The target is an HD domain protein from Bacteroidales.

Target sequence: MLGNQEKSIVQCAAALACQLHRGQVDKAGVDYFTGHLTTVAKMGSTWQEQIIGYLHDASEDTPNSVEQVLNLLDEKLESLLSDSDREEFTVALRLLNHHLAPDRETYIQRIKRNALAKAVKMHDLTHNMDLSRLPNPTRKDYERVKRYKKEYDYLSKL

Starting binder sequence: MSEELFEKFAALFRARQRYLDAVSRDPSGESPAAVAAGRDLYASVAEVLKEIEKQNGGRKVSPEEFEDLFEEGFELYQKYRAENR

The predicted pose of the binder on its target:
């Protein structure tokens, strides 16, 4: 359940994600913001999960560092995130950027140790595992989904 | 992969390795080496994305396509390094 301040922050994160991913589509040709990012964000049960859901690919798929993404969020808010919220979001967004991990196994292991990153990654994997979104799935698509199912199972344990 | 795109990916992978090395020495990620390598890494991501968009006639790369190119580029980079040692 969100208060007015939390709804405002989530709305700003959505607006920022829309800007940063403008013109991007997924493999099926679906707008990336309205499709994938909004779907992942709406799976979030907390305002933090919703914000990170919107922004989780910003530093992977746009020319913005995690620091730059959060600075842009502050600009849209016309206020500053608290130091603790900014630190929590920085950690989660860095964990969710696979460029910053040495390999895929380590990437997923580190995510599992962080509750916020884990929740968002499980939402991300749920959406990405849905092959019915692809009209003509390739062998590589099936192989990717197989990997995603294993990662989801790993994250869901314990 | 074109030579131009590979050169931009190679810069990315070099910066990424410097970042990973710096963080292994100081896990805070706040050392001057980690900060500098991180800056170079993000700048290299920007250059790779710009090059892909140029080669796509202005169309932004899909996240799935970028992941595929990243994996292809890294395999090629590893092979290049092994052959040039």

All structures and binding outcomes here are computed predictions, not experimental measurements.

## Round 1: S62I

Once S62I is introduced, predicted binding becomes far weaker. Binder S62, in the loop before helix 3, rests against target D26, but with isoleucine the binder cannot be placed reliably. A bulky hydrocarbon may suit this polar spot poorly. The starting design remains the running best.

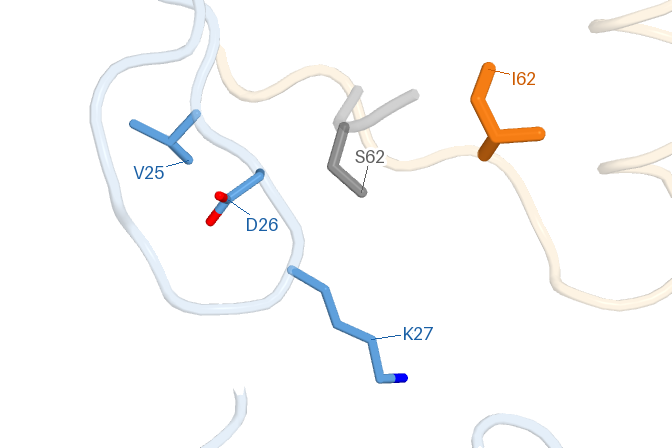
S62I laid onto the earlier pose near target V25, D26 and K27, with the old side chain gray, the new one orange and target residues blue. Here and below, any dashes link polar atoms that lie close in one sampled model; a bond that most other predictions lack is treated as absent in the text.

## Round 2: S62T

With S62T, predicted binding goes up. Threonine keeps the contact with target D26 and adds target V25, while binder K60 trades its backbone hydrogen bond to target R22 for packing. Threonine branches like isoleucine but is smaller and retains a hydroxyl, which may explain their different outcomes. S62T is carried forward.

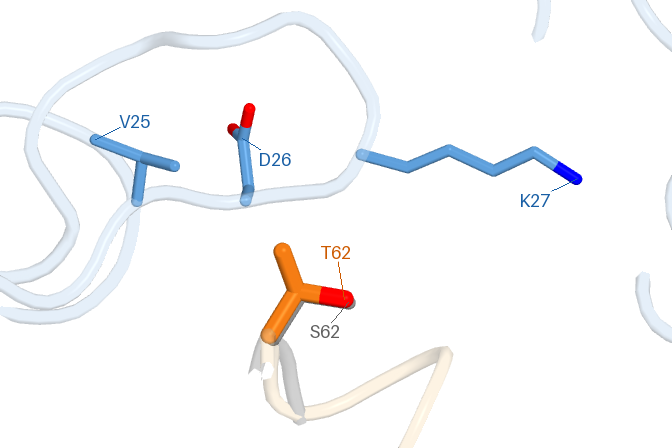
S62T beside target V25, D26 and K27.

## Round 3: R16K, V23E

R16K and V23E, both in helix 1, are predicted to make the binder more potent than the running best. Arginine hydrogen-bonds to the backbone of target H99, A101 and P102, whereas lysine reaches only A101. V23 has no lasting contact, but glutamate forms a salt bridge with target R110. Binder Y19 also gains a hydrogen bond to target R94. The new charge pair plausibly helps, though neither mutation is tested alone. Both are kept.

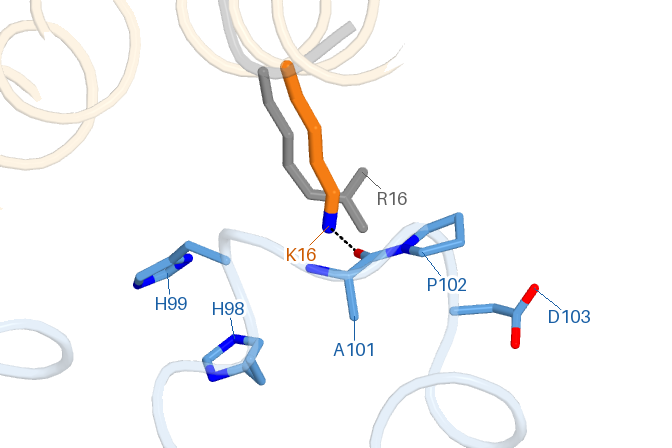
R16K beside target H99, A101 and P102.

## Round 4: L49W, P63L, E64Y

For the L49W, P63L and E64Y variant, the computed result is a large loss in binding. In helix 2, leucine covers target D61, T62 and P63, but the larger tryptophan touches only D61. At the start of helix 3, L63 adds target D61 to proline's contact with target Y32. Y64 still touches target K27 but loses glutamate's hydrogen bond to its backbone and the contact with target R144. Poorer packing and the missing negative charge may both contribute. The variant is dropped.

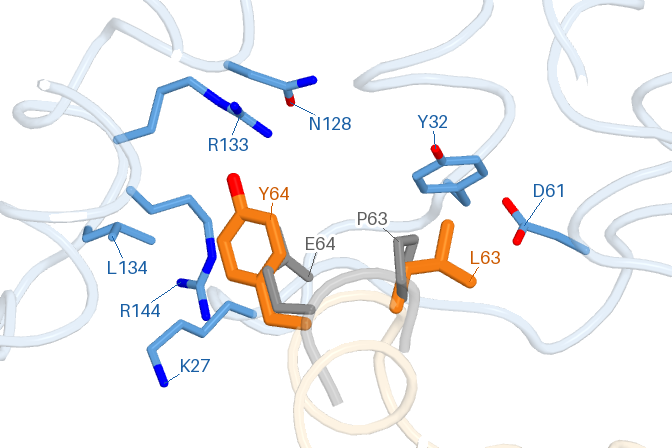
P63L and E64Y near target K27, Y32, D61 and R144.

## Round 5: K16Y, D68Y

Once K16Y and D68Y are introduced, the modelled binder is much weaker and sits in a different pose. Position 16 loses its hydrogen bond to the backbone of target A101 and only grazes target P63. In helix 3, position 68 gives up salt bridges with target K140 and R144 and finds no stable partner. Neutral rings apparently fail to replace this pair of charged anchors, and neither is kept.

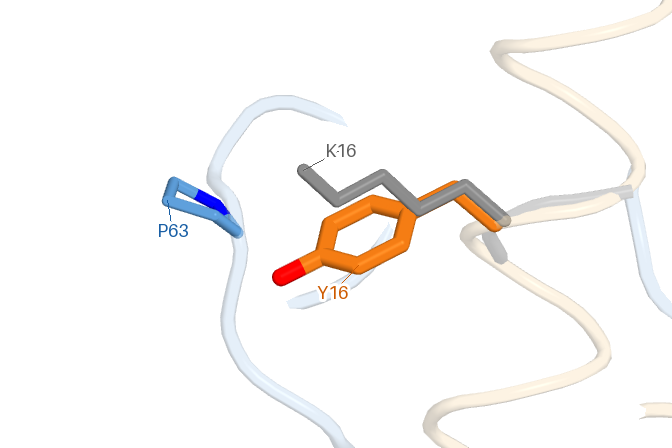
K16Y near target P63, with the old binder laid onto the new pose.

## Round 6: L12Y, V45T, E64D, F66Y

With L12Y, V45T, E64D and F66Y, predicted binding rises. In helix 1, L12 has no regular partner, whereas tyrosine both packs against and hydrogen-bonds to target H99. In helix 2, T45 keeps valine's contact with that histidine. In helix 3, Y66 moves from target H99 to target D61, and the shorter D64 forms salt bridges with target K27 and R144, despite lying near the like charge of target D141. The added polar pairings may underlie the gain, but no single mutation can be credited. All four are carried forward.

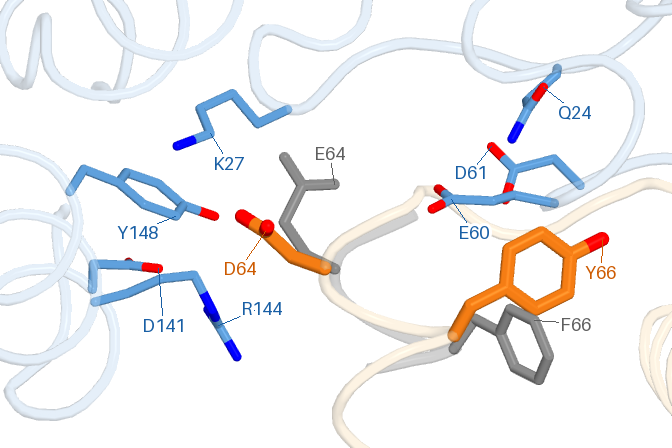
E64D and F66Y near target K27, D61, D141 and R144.

## Round 7: P63I, D64I

P63I and D64I are expected to leave the binder far less potent. I63 retains target Y32 and adds contacts with target Q24 and D61, plus a backbone hydrogen bond to target V25. I64 touches target K27 and R144 but cannot form aspartate's salt bridges. The extra packing seems not to compensate for the lost charge, or perhaps for the rigidity of proline. The running best is unchanged.

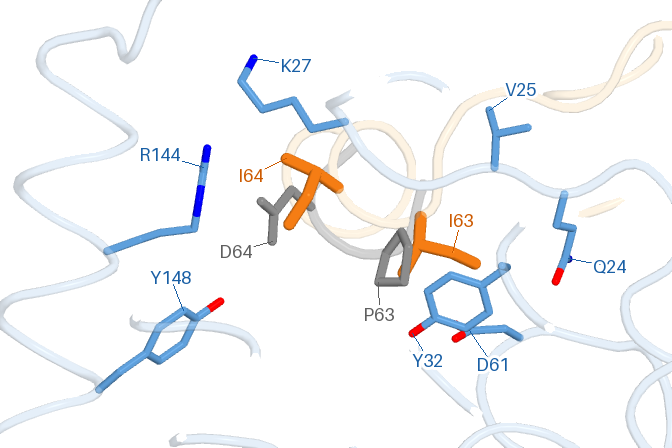
P63I and D64I near target Q24, V25, K27, Y32 and R144.

## Round 8: Y42L, K60N

The Y42L and K60N variant shows a loss in predicted binding. In helix 2, L42 keeps tyrosine's contact with target S65 and adds target N64. In the loop, lysine hydrogen-bonds to the backbone of target L20 and touches target Q24 and T62, while asparagine reaches only Q24. Binder V61 also loses its backbone hydrogen bond to target Q24, suggesting a less secure loop. Neither mutation is kept.

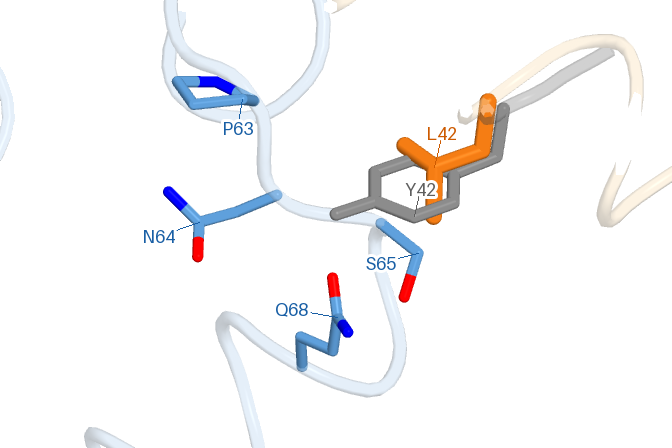
Y42L near target N64 and S65.

## Round 9: V61A

Once V61A is introduced, the binder is predicted to be about as tight as before. This loop residue hydrogen-bonds to target Q24 through its backbone, which alanine does equally well, so the side chain appears to matter little. Binder K60 loses its contact with target T62 at no evident cost. V61 stays.

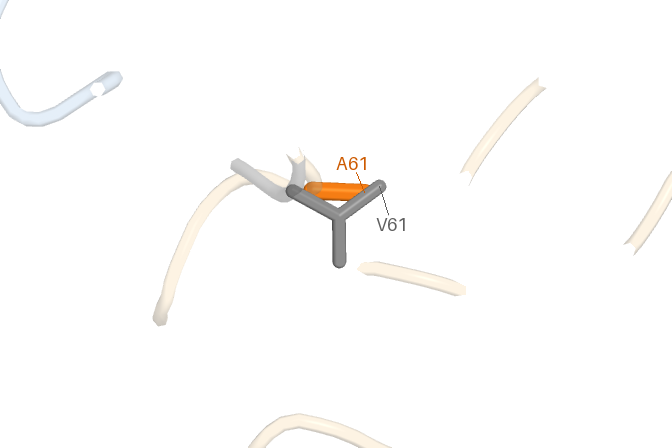
V61A, with no target residue close enough to be drawn.

## Round 10: E23R, L41I

With E23R and L41I, predicted binding falls sharply, and no dependable pose emerges. E23 pairs with target R110, whereas L41, in helix 2, only brushes target H99 and L100. Placing a positive charge opposite an arginine is the likelier cause, although the two mutations are not separated. Both are discarded.

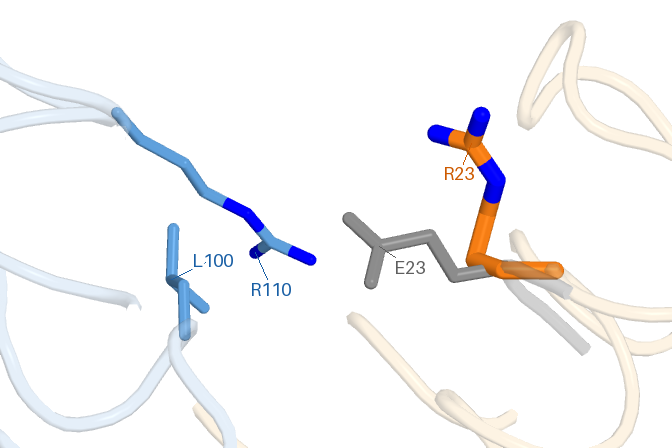
E23R laid onto the earlier pose near target L100 and R110.

## Round 11: Y66L

Y66L is expected to leave the binder about as potent as the running best. Leucine lies against target D61 as tyrosine does, and binder K60 slips away from target T62. This contact apparently needs neither the ring nor its hydroxyl. Y66 is retained.

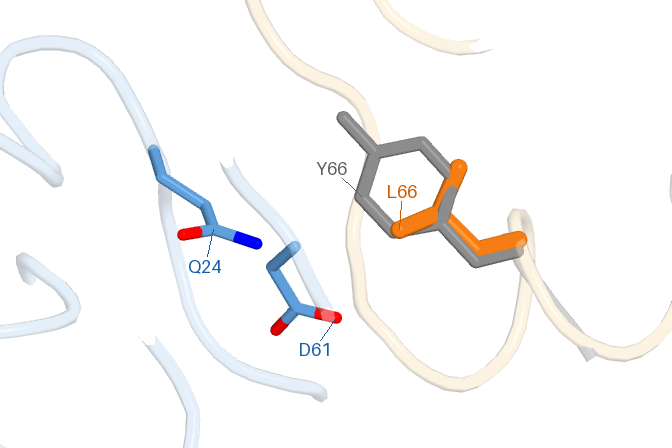
Y66L beside target Q24 and D61.

## Round 12: Y42I, K60A, Y66N

For Y42I, K60A and Y66N together, computed binding is weaker. I42 still meets target S65, but A60 keeps only target Q24, losing target L20 and T62, and N66 no longer holds target D61. The backbone bond from binder V61 to target Q24 also disappears. The smaller side chains probably leave this part of the interface underfilled. The variant is dropped.

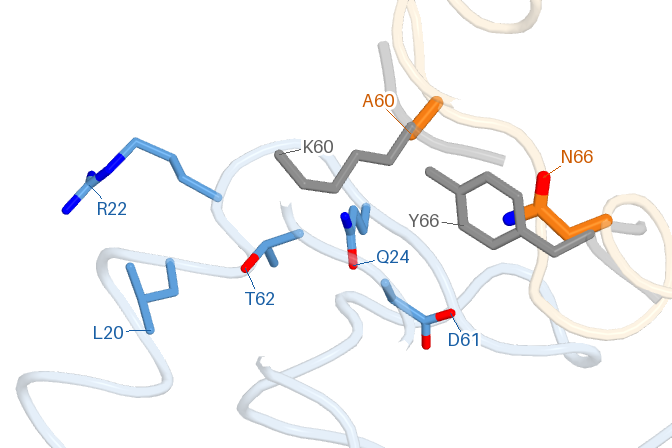
K60A and Y66N near target L20, Q24, D61 and T62.

## Round 13: Y19E, L41Q, Y42W

Once Y19E, L41Q and Y42W are introduced, predicted binding is far weaker. In helix 1, glutamate loses both tyrosine's packing against target L100 and its hydrogen bond to target R94. Q41 gains a hydrogen bond to the backbone of target H99 as binder K16 loses one, and W42 spreads from target S65 to N64 and Q68. Uncovering the hydrophobic target L100 may outweigh these additions. None is kept.

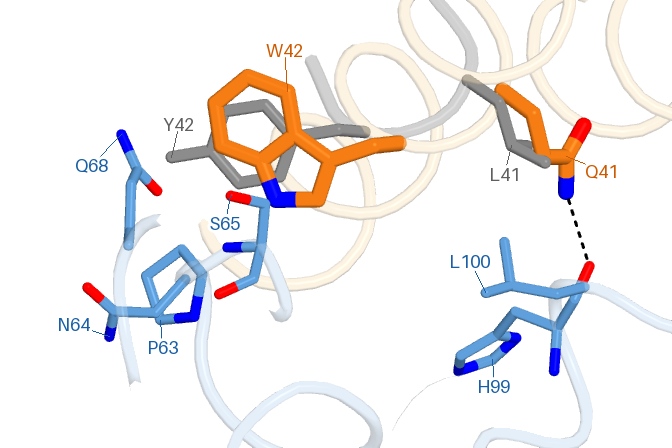
Y42W and L41Q near target N64, S65, Q68, H99 and L100.

## Round 14: Y19F, G38L, K60M

With Y19F, G38L and K60M, predicted binding improves. F19 gives up the hydrogen bond to target R94 but stays against target L100. In helix 2, leucine replaces a glycine with no steady contact and also meets target L100, as binder L41 now does. M60 exchanges lysine's contacts with target L20 and T62 for packing against target H21 and D61, while keeping Q24. Binder Y42 gains a hydrogen bond to target E67. Burial of target L100 and a snugger loop are both plausible contributors. All three mutations are carried forward.

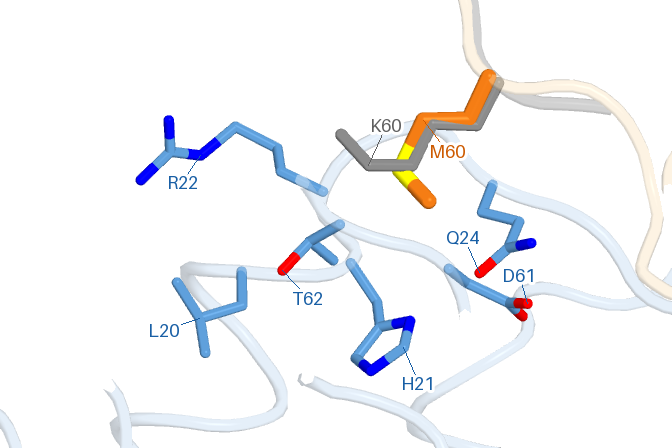
K60M near target H21, Q24 and D61.

## Round 15: F19Y, D68E

F19Y and D68E are predicted to leave potency essentially unchanged. Either ring at position 19 covers target L100. E68 keeps the salt bridge with target R144 but not with target K140, which binder E71 also loses. An aromatic at 19 and an acid at 68 seem to matter more than their exact identities. The running best stands.

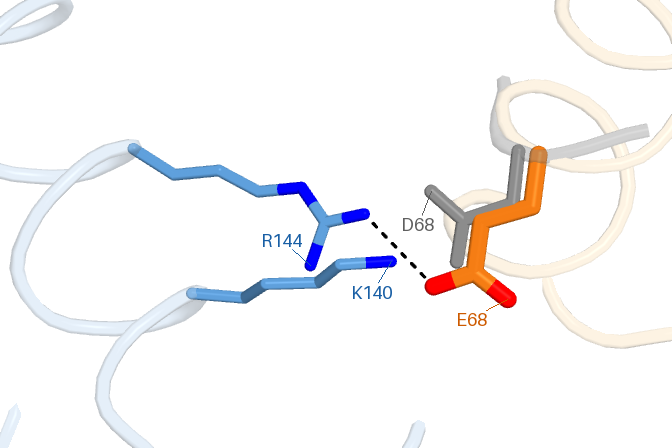
D68E beside target K140 and R144.

## Round 16: Y42S, A46K, M60I

The Y42S, A46K and M60I variant gives a large loss in modelled binding. Serine hardly reaches target S65 and loses the hydrogen bond to target E67. In helix 2, K46 keeps alanine's contact with target P63 and adds target N64 and a hydrogen bond to target Q68. Branched I60 touches target G23 and Q24 but leaves H21 and D61, and binder V61 loses its backbone bond. Reduced reach at 42 and 60 may be responsible. The variant is dropped.

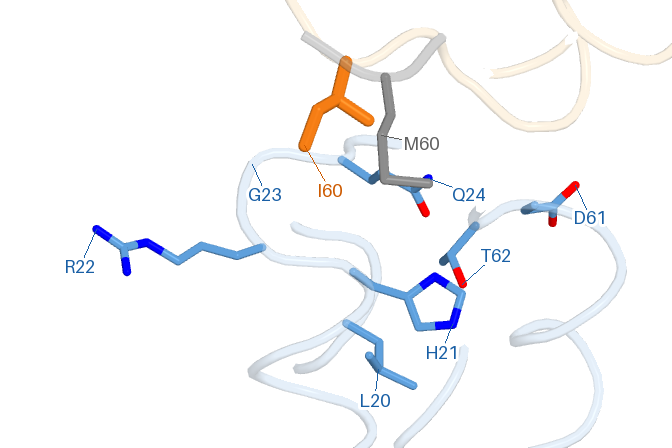
M60I near target H21, G23, Q24 and D61.

## Round 17: T62S

Once T62S is introduced, predicted binding is neither clearly tighter nor weaker. Serine keeps target D26 and loses target V25. The advantage of threonine in round 2 therefore seems to depend on the surrounding design, and the contacts do not explain why. T62 stays.

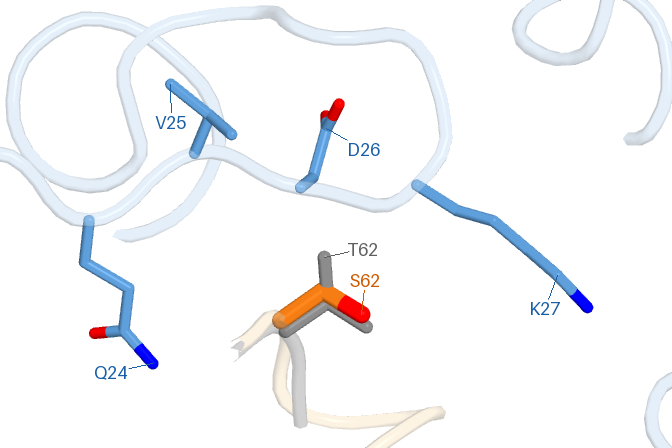
T62S beside target V25 and D26.

## Round 18: Y42F

With Y42F, predicted binding holds about level. Phenylalanine loses the hydrogen bond to target E67 but keeps target S65 and adds target V66 and L100. The hydroxyl appears dispensable, perhaps because the new packing offsets its loss. Y42 is retained.

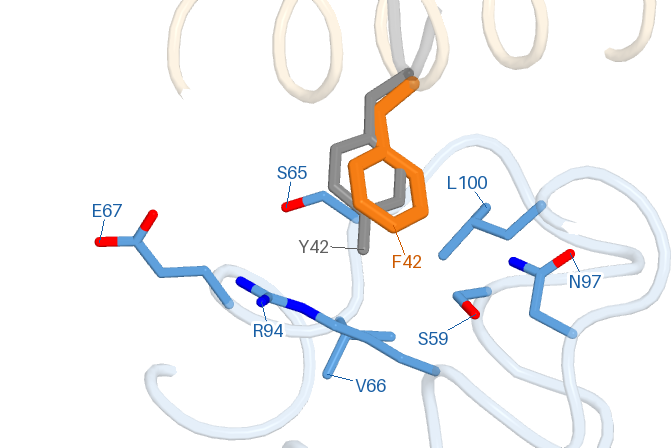
Y42F near target S65, V66, E67 and L100.

## Final design and target preferences

The overall best is the round 14 design, predicted to bind far better than the start, with a confidently modelled interface. It carries L12Y, R16K, Y19F, V23E, G38L, V45T, K60M, S62T, E64D and F66Y.

Final sequence: MSEELFEKFAAYFRAKQRFLDAESRDPSGESPAAVAALRDLYASTAEVLKEIEKQNGGRMVTPDEYEDLFEEGFELYQKYRAENR

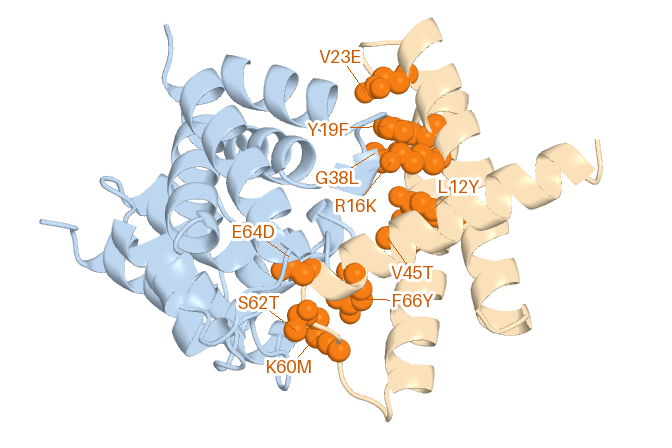
The final complex, with the target pale blue, the binder pale orange and side chains that differ from the start as orange spheres.

The predictions favor enclosing target H99 and L100. Binder Y12, T45 and F70 surround the histidine, while an aromatic at 19 and leucines at 38 and 41 cover the leucine. Binder K16 donates hydrogen bonds to the adjoining target backbone.

They also favor acids opposite the target's basic residues: binder E23 at target R110, and binder D64, E67, D68 and E71 along target K140, R144 and R147.

In the binder loop, the preference is for a long, unbranched side chain at 60, a backbone bond from 61 to target Q24, and serine or threonine at 62. Tyrosine or phenylalanine suits binder position 42, and tyrosine or leucine suits 66.

The clearest thing to avoid is isoleucine at binder position 62. Other warnings come only from combined mutations: a positive charge at 23, loss of the acid at 64 or 68, tyrosine at 16, glutamate at 19, tryptophan at 49, short or branched side chains at 60, and replacement of the proline at 63.